Scientist: What is the target?

Colleague: Probable chemoreceptor glutamine deamidase CheD 2 from Anaeromyxobacter, possibly just one domain of it. The site is mostly helical, mixing nonpolar and charged side chains.

Scientist: The target sequence is: MSLVTVGIGDLAVTGDPRAVIVTHGLGSCIALVAWDPGLRVGGMLHFQLPASALSPERALDAPGTFADTGIPLLFHRLYARGCRKEALVVKAAGGGSFNDRGGAFDIGRRNHAAMWRILRHARVAVVAEDVGGSRSRTVRLFLDSGRVTVQSGDQVAPL

The starting design, a 65-residue minibinder, is: DELLEAFQRFLEYISRETGVSFSVERDDRGRYRLVRRDKRGRITDSFSSRDLEEVQDWFYRVFFG

The predicted pose of the binder on its target:
Amino acid sequence: MSLVTVGIGDLAVTGDPRAVIVTHGLGSCIALVAWDPGLRVGGMLHFQLPASALSPERALDAPGTFADTGIPLLFHRLYARGCRKEALVVKAAGGGSFNDRGGAFDIGRRNHAAMWRILRHARVAVVAEDVGGSRSRTVRLFLDSGRVTVQSGDQVAPL
Amino acid sequence: DELLEAFQRFLEYISRETGVSFSVERDDRGRYRLVRRDKRGRITDSFSSRDLEEVQDWFYRVFFG
């Protein structure tokens, strides 16, 4: 087993069947996960903010930070591995609104809306979500199967 | 126009990463025109609107295939 950790503003794509892609600490951030069952290639993006216009310089340095720059980049990297859009199974988790009441409590909702706006125009369906609420989440993608799990505290559930 | 410049910088980045050329310019009538070019520089897709958000939405429709 090989852990591939995705931090805030990062993404990873791999075809290694021994790999588990993991991201921790999803408060208002969203993990977007895509899996190609035919090619056994998977990817994960952990984005923090909905739009690159909020910080154009960060968009250049860390485009995975934003939905509008990170989501196209994730799919490009999957396509570079031979994946096709129609074959990708797409799931999302995060977007919570817990205890960030310092004027940022709606960032999770904004992230989720931005993700859906982008994916709708891209004609990409999201087949499963664990979004919203007030939970911190850890998301794992298992490359040996394409299984996705969401952990909150001691609870682990399939996505 | 700060929003246009941000989108232009993103398109430069994604063009370098993908090898597929995307660019956007504003004309003197206030329309934004997004252009996709192939490796030979030929325009394969374009879209114009006075609304930059519509141009961005069209980018996602084309970019993802």

How are replacements in the binder judged?

Colleague: Each variant is compared with the baseline, the best design so far. All structures and outcomes come from computational prediction, not measurement.

Scientist: By your best estimate, does arginine in place of Tyr13 strengthen, weaken or preserve binding?

Colleague: Weakens it greatly, by this estimate. In the binder's first helix, Tyr13 rests against the target's Pro63 and Leu73. With arginine, the model finds no reliable placement for the binder. A flexible, charged chain probably suits that nonpolar patch poorly.

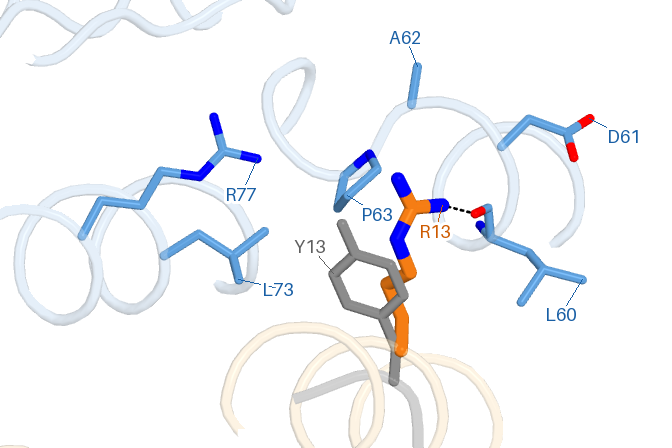
Arginine in place of Tyr13 near the target's Pro63 and Leu73, with the old side chain gray, the new one orange and target residues blue. Each close-up shows one of several predicted models, with close polar atoms joined by dashes; only those that persist from model to model count as bonds in the text.

Scientist: Should methionine in place of Phe64, with alanine in place of Gly65, be considered a gain-of-binding variant?

Colleague: Yes, it gains predicted binding and becomes the baseline. Ending the second helix, methionine keeps phenylalanine's contacts with the target's Ile71, Pro72, Phe75, Ala122 and Tyr79, but loses Ile118. Ala65 gives up glycine's backbone hydrogen bonds to the target's Lys85 and Arg123. These losses don't explain the gain, and neither replacement can be credited alone.

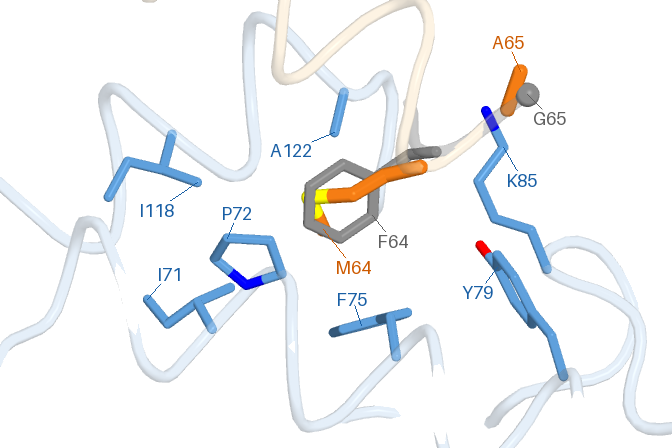
Methionine in place of Phe64 and alanine in place of Gly65, near the target's Phe75, Tyr79 and Lys85.

Scientist: Is binding lost with asparagine in place of Asp57 and histidine in place of Trp58?

Colleague: No, the model predicts a gain, and both carry forward. In the second helix, Asn57 trades a salt bridge to the target's Arg117 for a hydrogen bond, while still bonding to its His121. Neither residue at 58 has a steady target contact. The cause of the gain is unclear.

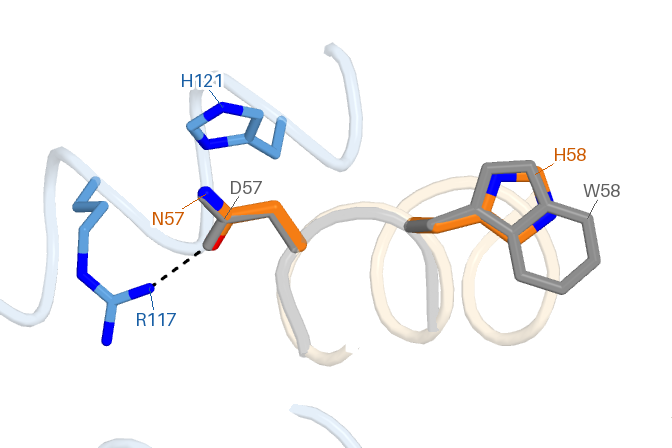
Asparagine in place of Asp57 and histidine in place of Trp58, with the target's Arg117 and His121.

Scientist: What is your estimate for phenylalanine in place of Tyr13?

Colleague: Binding is roughly preserved, by this estimate, so the baseline stays. The ring still meets the target's Pro63 and Leu73, suggesting that it matters more than the hydroxyl in this design.

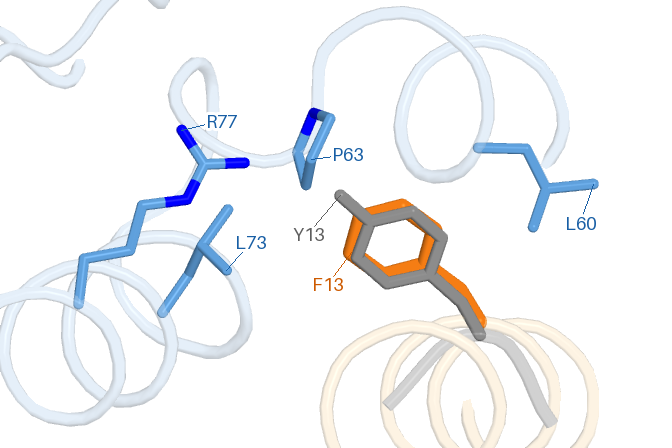
Phenylalanine in place of Tyr13, beside the target's Pro63 and Leu73.

Scientist: Does methionine in place of Ala6, with threonine in place of Asn57, count as a gain?

Colleague: No, predicted binding falls sharply. Ala6, in the first helix, touches the target's Pro56, and Asn57 bonds to its Arg117 and His121. The variant has no dependable modelled arrangement. Methionine may crowd the contact, or threonine may fall short of those polar partners.

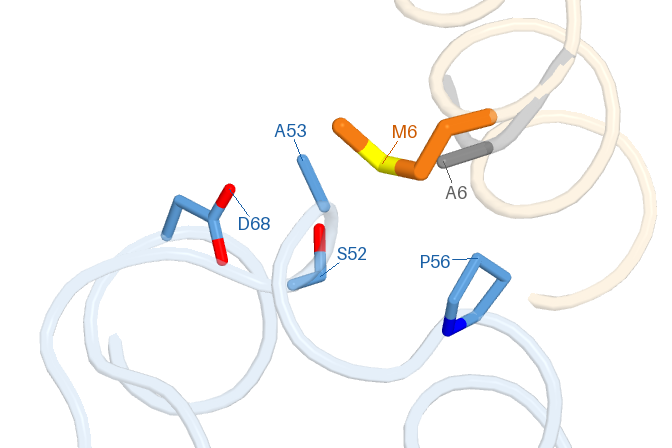
Methionine in place of Ala6, near the target's Ser52 and Pro56.

Scientist: Is binding lost with glutamate in place of Arg9 and isoleucine in place of Phe63?

Colleague: Yes, it declines steeply in the prediction. In the first helix, Arg9 forms a salt bridge with the target's Glu57 and lies against its Leu60. Glutamate loses the bridge, barely reaches Leu60 and may be repelled. In the second helix, Ile63 retains contact with the target's Pro72 and His76. Charge reversal is a plausible cause, but isn't isolated.

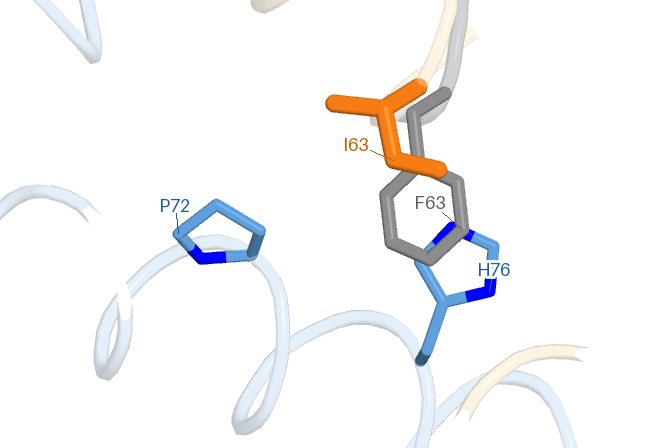
Isoleucine in place of Phe63, against the target's Pro72 and His76.

Scientist: Would leucine in place of Phe10, with phenylalanine in place of Tyr60, strengthen, weaken or preserve binding?

Colleague: Weaken it greatly, by this estimate. In the first helix, Phe10 spans the target's Thr69 and Pro72, while leucine reaches only Thr69. In the second, Phe60 keeps tyrosine's packing but cannot hydrogen-bond to the backbone of the target's Asp68. Either loss could matter.

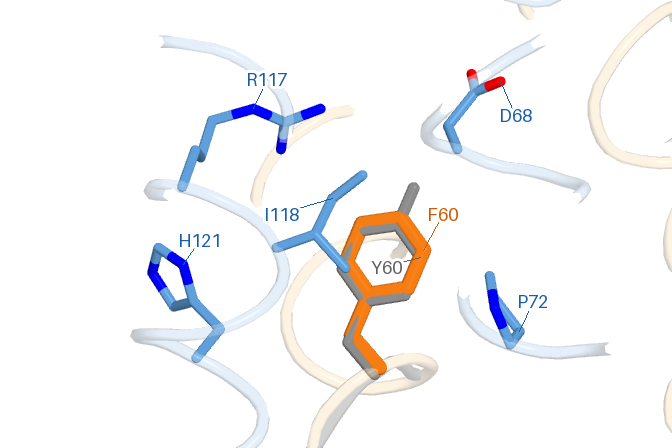
Phenylalanine in place of Tyr60, among the target's Asp68, Pro72 and Ile118.

Scientist: Should alanine in place of Glu2 be considered a gain-of-binding variant?

Colleague: Yes, the predicted gain is large, making this the baseline. At the start of the first helix, glutamate has no steady partner, whereas alanine nestles against the target's Ala53. The binder's Glu5 and Arg9 now reach the target's Pro56, and Ala6 its Ser52, though Arg9 leaves Leu60. A small, uncharged side chain seems to let this end settle closer.

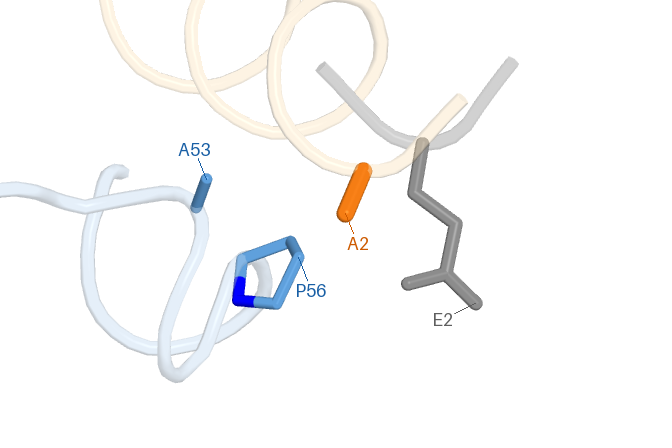
Alanine in place of Glu2, near the target's Ala53 and Pro56.

Scientist: Is binding lost with lysine in place of Asn57 and leucine in place of Tyr60?

Colleague: Yes, a large loss is predicted. Lys57 loses the hydrogen bonds to the target's Arg117 and His121, and brings positive charge near that arginine. Leu60 still touches the target's Pro72 and Ile118, but without the bond to Asp68. The binder's Ala2 also loses its contact, so the damage may be distributed.

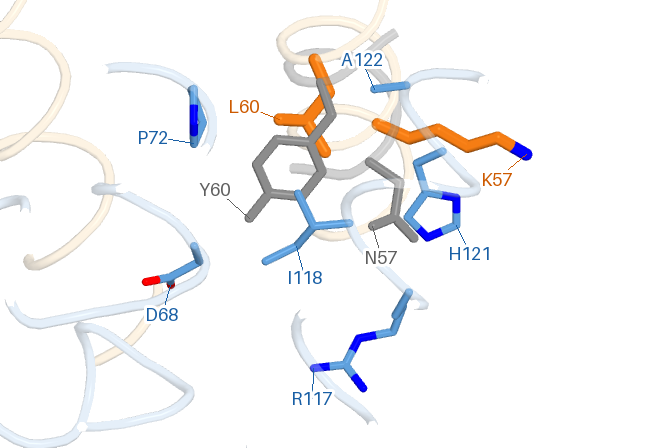
Lysine in place of Asn57 and leucine in place of Tyr60, near the target's Pro72, Arg117 and His121.

Scientist: What is your estimate for leucine in place of Glu12, with serine in place of Tyr60?

Colleague: Much weaker binding, by this estimate. Glu12, in the first helix, leans on the target's Leu60, and the binder's Tyr60 covers the target's Pro72 and Ile118. The variant cannot be placed with confidence. Serine would probably leave that nonpolar surface uncovered, though leucine may contribute.

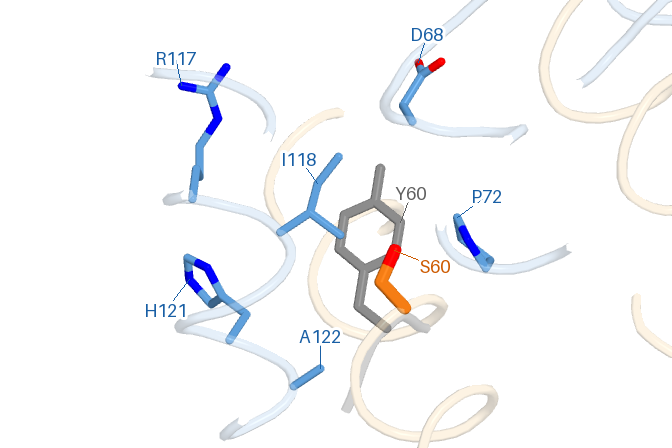
Serine in place of Tyr60, near the target's Pro72 and Ile118.

Scientist: Is phenylalanine in place of Tyr13, with arginine in place of Thr18, a gain-of-binding variant?

Colleague: No, it loses heavily in predicted binding. In this baseline, Tyr13 also hydrogen-bonds to the target's Arg77, which phenylalanine cannot do. Farther along the first helix, Arg18 loses threonine's contact with the target's His76. Phenylalanine's earlier tolerance points toward Arg18, but the hydroxyl may matter more now.

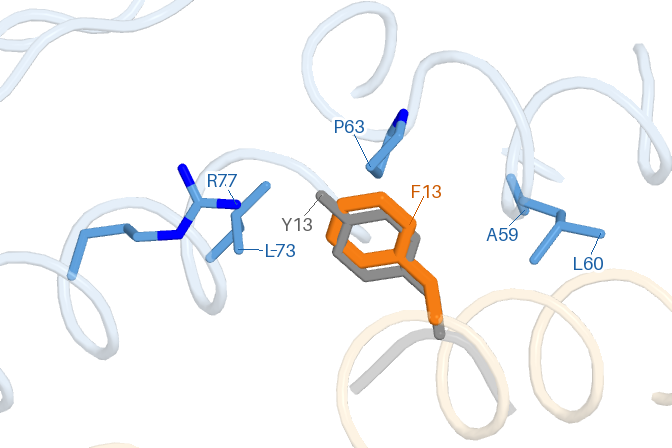
Phenylalanine in place of Tyr13, with the target's Leu60, Pro63, Leu73 and Arg77.

Scientist: Is binding lost with aspartate in place of both Ala2 and Asn57?

Colleague: Yes, the model expects a steep decline. Asp57 restores the salt bridge to the target's Arg117, but Asp2 loses the target's Ala53, and neighboring contacts with its Ser52 and Pro56 disappear. That echoes glutamate at position 2, although Asp57 may share responsibility.

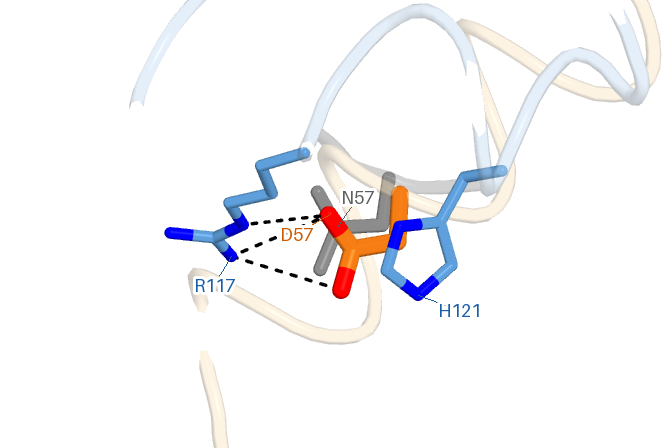
Aspartate in place of Asn57, beside the target's Arg117 and His121.

Scientist: Does tyrosine in place of Phe10 strengthen, weaken or preserve binding?

Colleague: Weakens it greatly, by this estimate. The added hydroxyl bonds to the backbone of the target's Thr69, but the ring loses its contacts with Pro63 and Pro72, and the binder's tip leaves the target's Ala53. The new bond apparently cannot repay the lost packing.

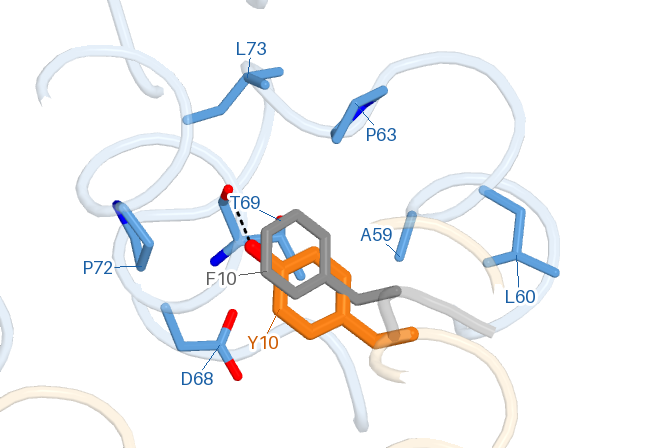
Tyrosine in place of Phe10, near the target's Pro63, Thr69 and Pro72.

Scientist: Should glutamine in place of Glu17, with isoleucine in place of Met64, be considered a gain?

Colleague: No, predicted binding drops sharply. In the first helix, Gln17 forfeits glutamate's salt bridge to the target's Arg77 and only grazes its His76. The shorter, branched Ile64 no longer reaches the target's Ile71. Both changes could hurt.

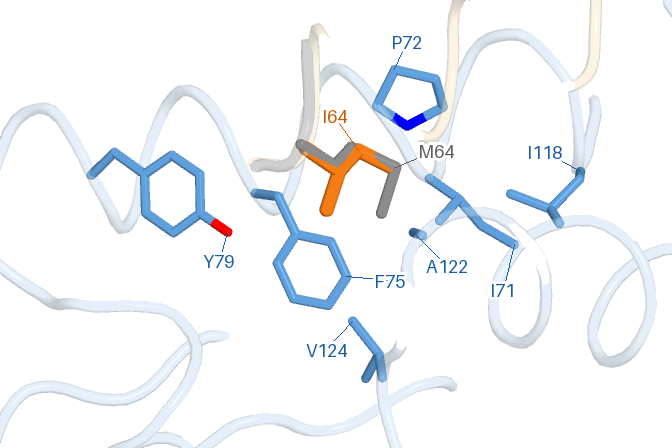
Isoleucine in place of Met64, near the target's Ile71, Phe75 and Ala122.

Scientist: Is binding lost with phenylalanine in place of Tyr60 on its own?

Colleague: No, it's about preserved in the prediction, and the baseline stays. The bond to the target's Asp68 goes, but the ring covers its Asp68, Pro72 and Ile118, and the binder's Gln56 gains a hydrogen bond to the target's Arg117. The hydroxyl seems dispensable, which implicates Leu10 in the earlier pairing, although that baseline differed.

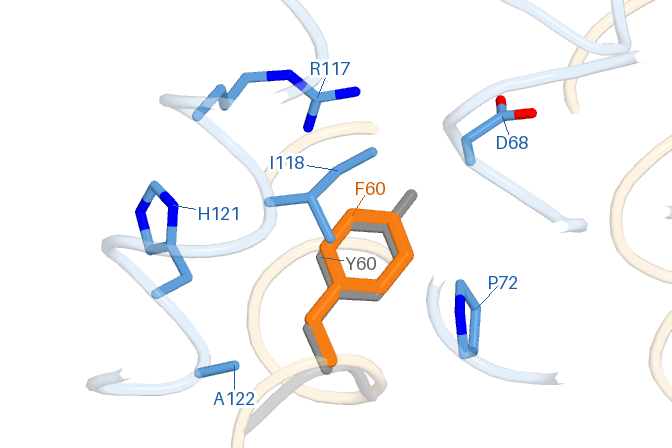
Phenylalanine in place of Tyr60, against the target's Asp68, Pro72 and Ile118.

Scientist: What is your estimate for isoleucine in place of Glu5?

Colleague: Essentially unchanged binding, by this estimate, so Glu5 stays. Either side chain reaches from the first helix to the target's Pro56, though with isoleucine the binder's Arg9 loses that contact. Extra nonpolar character seems to add little here.

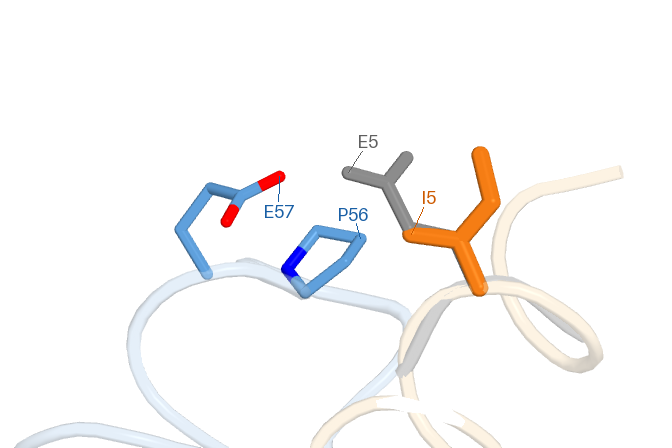
Isoleucine in place of Glu5, near the target's Pro56 and Glu57.

Scientist: Is arginine in place of Tyr60, with phenylalanine in place of Met64, a gain-of-binding variant?

Colleague: No, the predicted loss is large. Both original residues cover nonpolar surface around the target's Pro72, and the variant has no convincing placement. Earlier designs accommodate Phe64, so I suspect the arginine, charged and close to the target's Ile118 and Arg117.

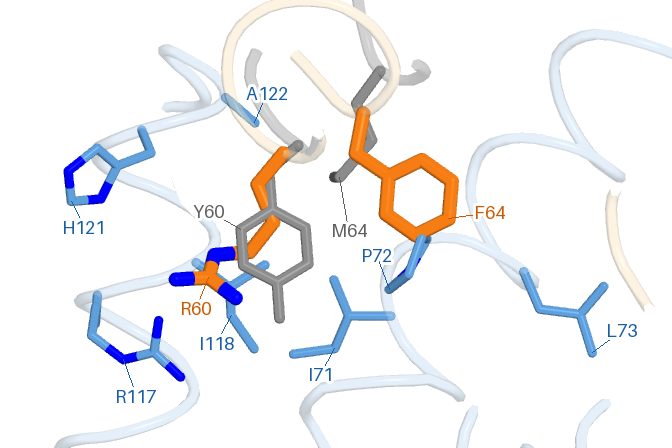
Arginine in place of Tyr60 and phenylalanine in place of Met64, laid onto the earlier design's pose near the target's Pro72 and Ile118.

Scientist: Is binding lost with tyrosine in place of Ala2?

Colleague: Yes, predicted binding declines greatly. Tyrosine bonds to the backbone of the target's Ala53 and touches its Pro56, but the binder's Leu3, Glu5 and Ala6 each lose a contact. The bulky ring probably props this end away.

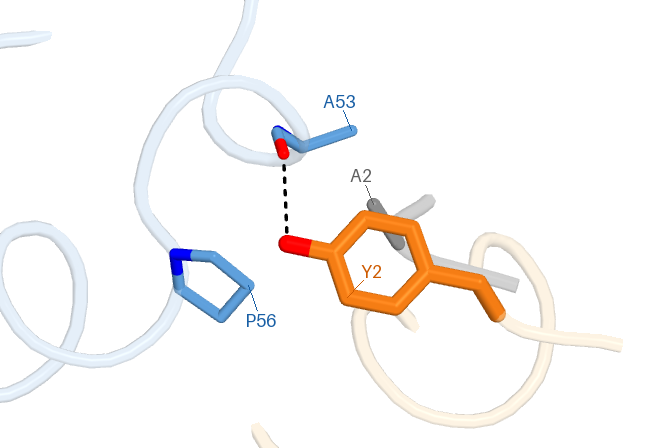
Tyrosine in place of Ala2, beside the target's Ala53 and Pro56.

Scientist: Would valine in place of Ala2, with leucine in place of Ala6, strengthen, weaken or preserve binding?

Colleague: Weaken it greatly, by this estimate. Val2 has no lasting target contact. Leu6 adds the target's Ala53 to its contacts with Ser52 and Pro56, but the binder's Glu5 and Arg9 come off Pro56. Added bulk at either position may prevent a close fit.

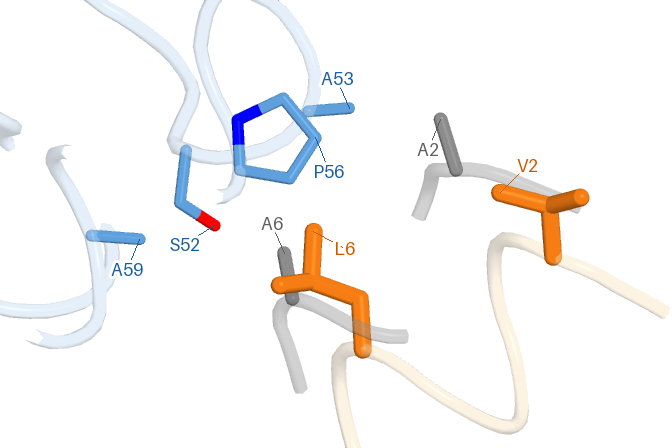
Valine in place of Ala2 and leucine in place of Ala6, near the target's Ser52, Ala53 and Pro56.

Scientist: Which design is best overall?

Colleague: The one carrying Ala2, Asn57, His58, Met64 and Ala65. It has a confidently modelled interface and is predicted to bind far better than the start. Its sequence is: DALLEAFQRFLEYISRETGVSFSVERDDRGRYRLVRRDKRGRITDSFSSRDLEEVQNHFYRVFMA

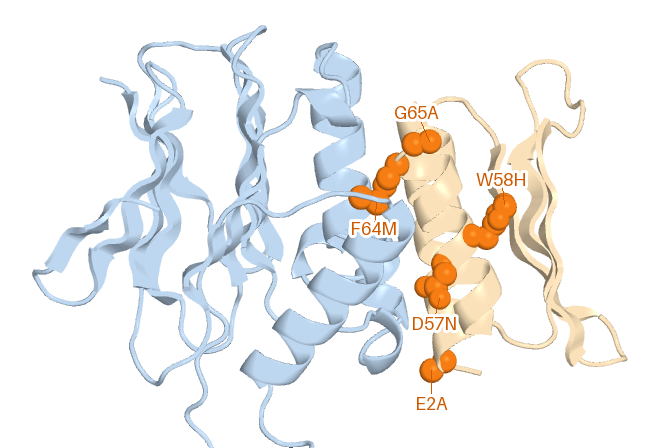
The final complex, with the target pale blue, the binder pale orange and side chains that differ from the start as orange spheres.

Scientist: What does this target want from a binder?

Colleague: The predictions favor a small residue at binder position 2, against the target's Ala53, and probably another at 6. They favor aromatic rings in the middle: phenylalanine at 10 over the target's Pro63, Thr69 and Pro72, tyrosine at 13 against its Leu73, and tyrosine or phenylalanine at 60 over its Pro72 and Ile118.

With less certainty, since these come from paired replacements, they favor methionine at 64 by the target's Ile71 and Phe75, asparagine at 57 for its Arg117 and His121, and Arg9 and Glu17 opposite its Glu57 and Arg77. They disfavor bulk or negative charge at 2, a hydroxyl on the ring at 10, and arginine at 13 and probably 60. Here, a new hydrogen bond does not appear to be worth disturbing close packing.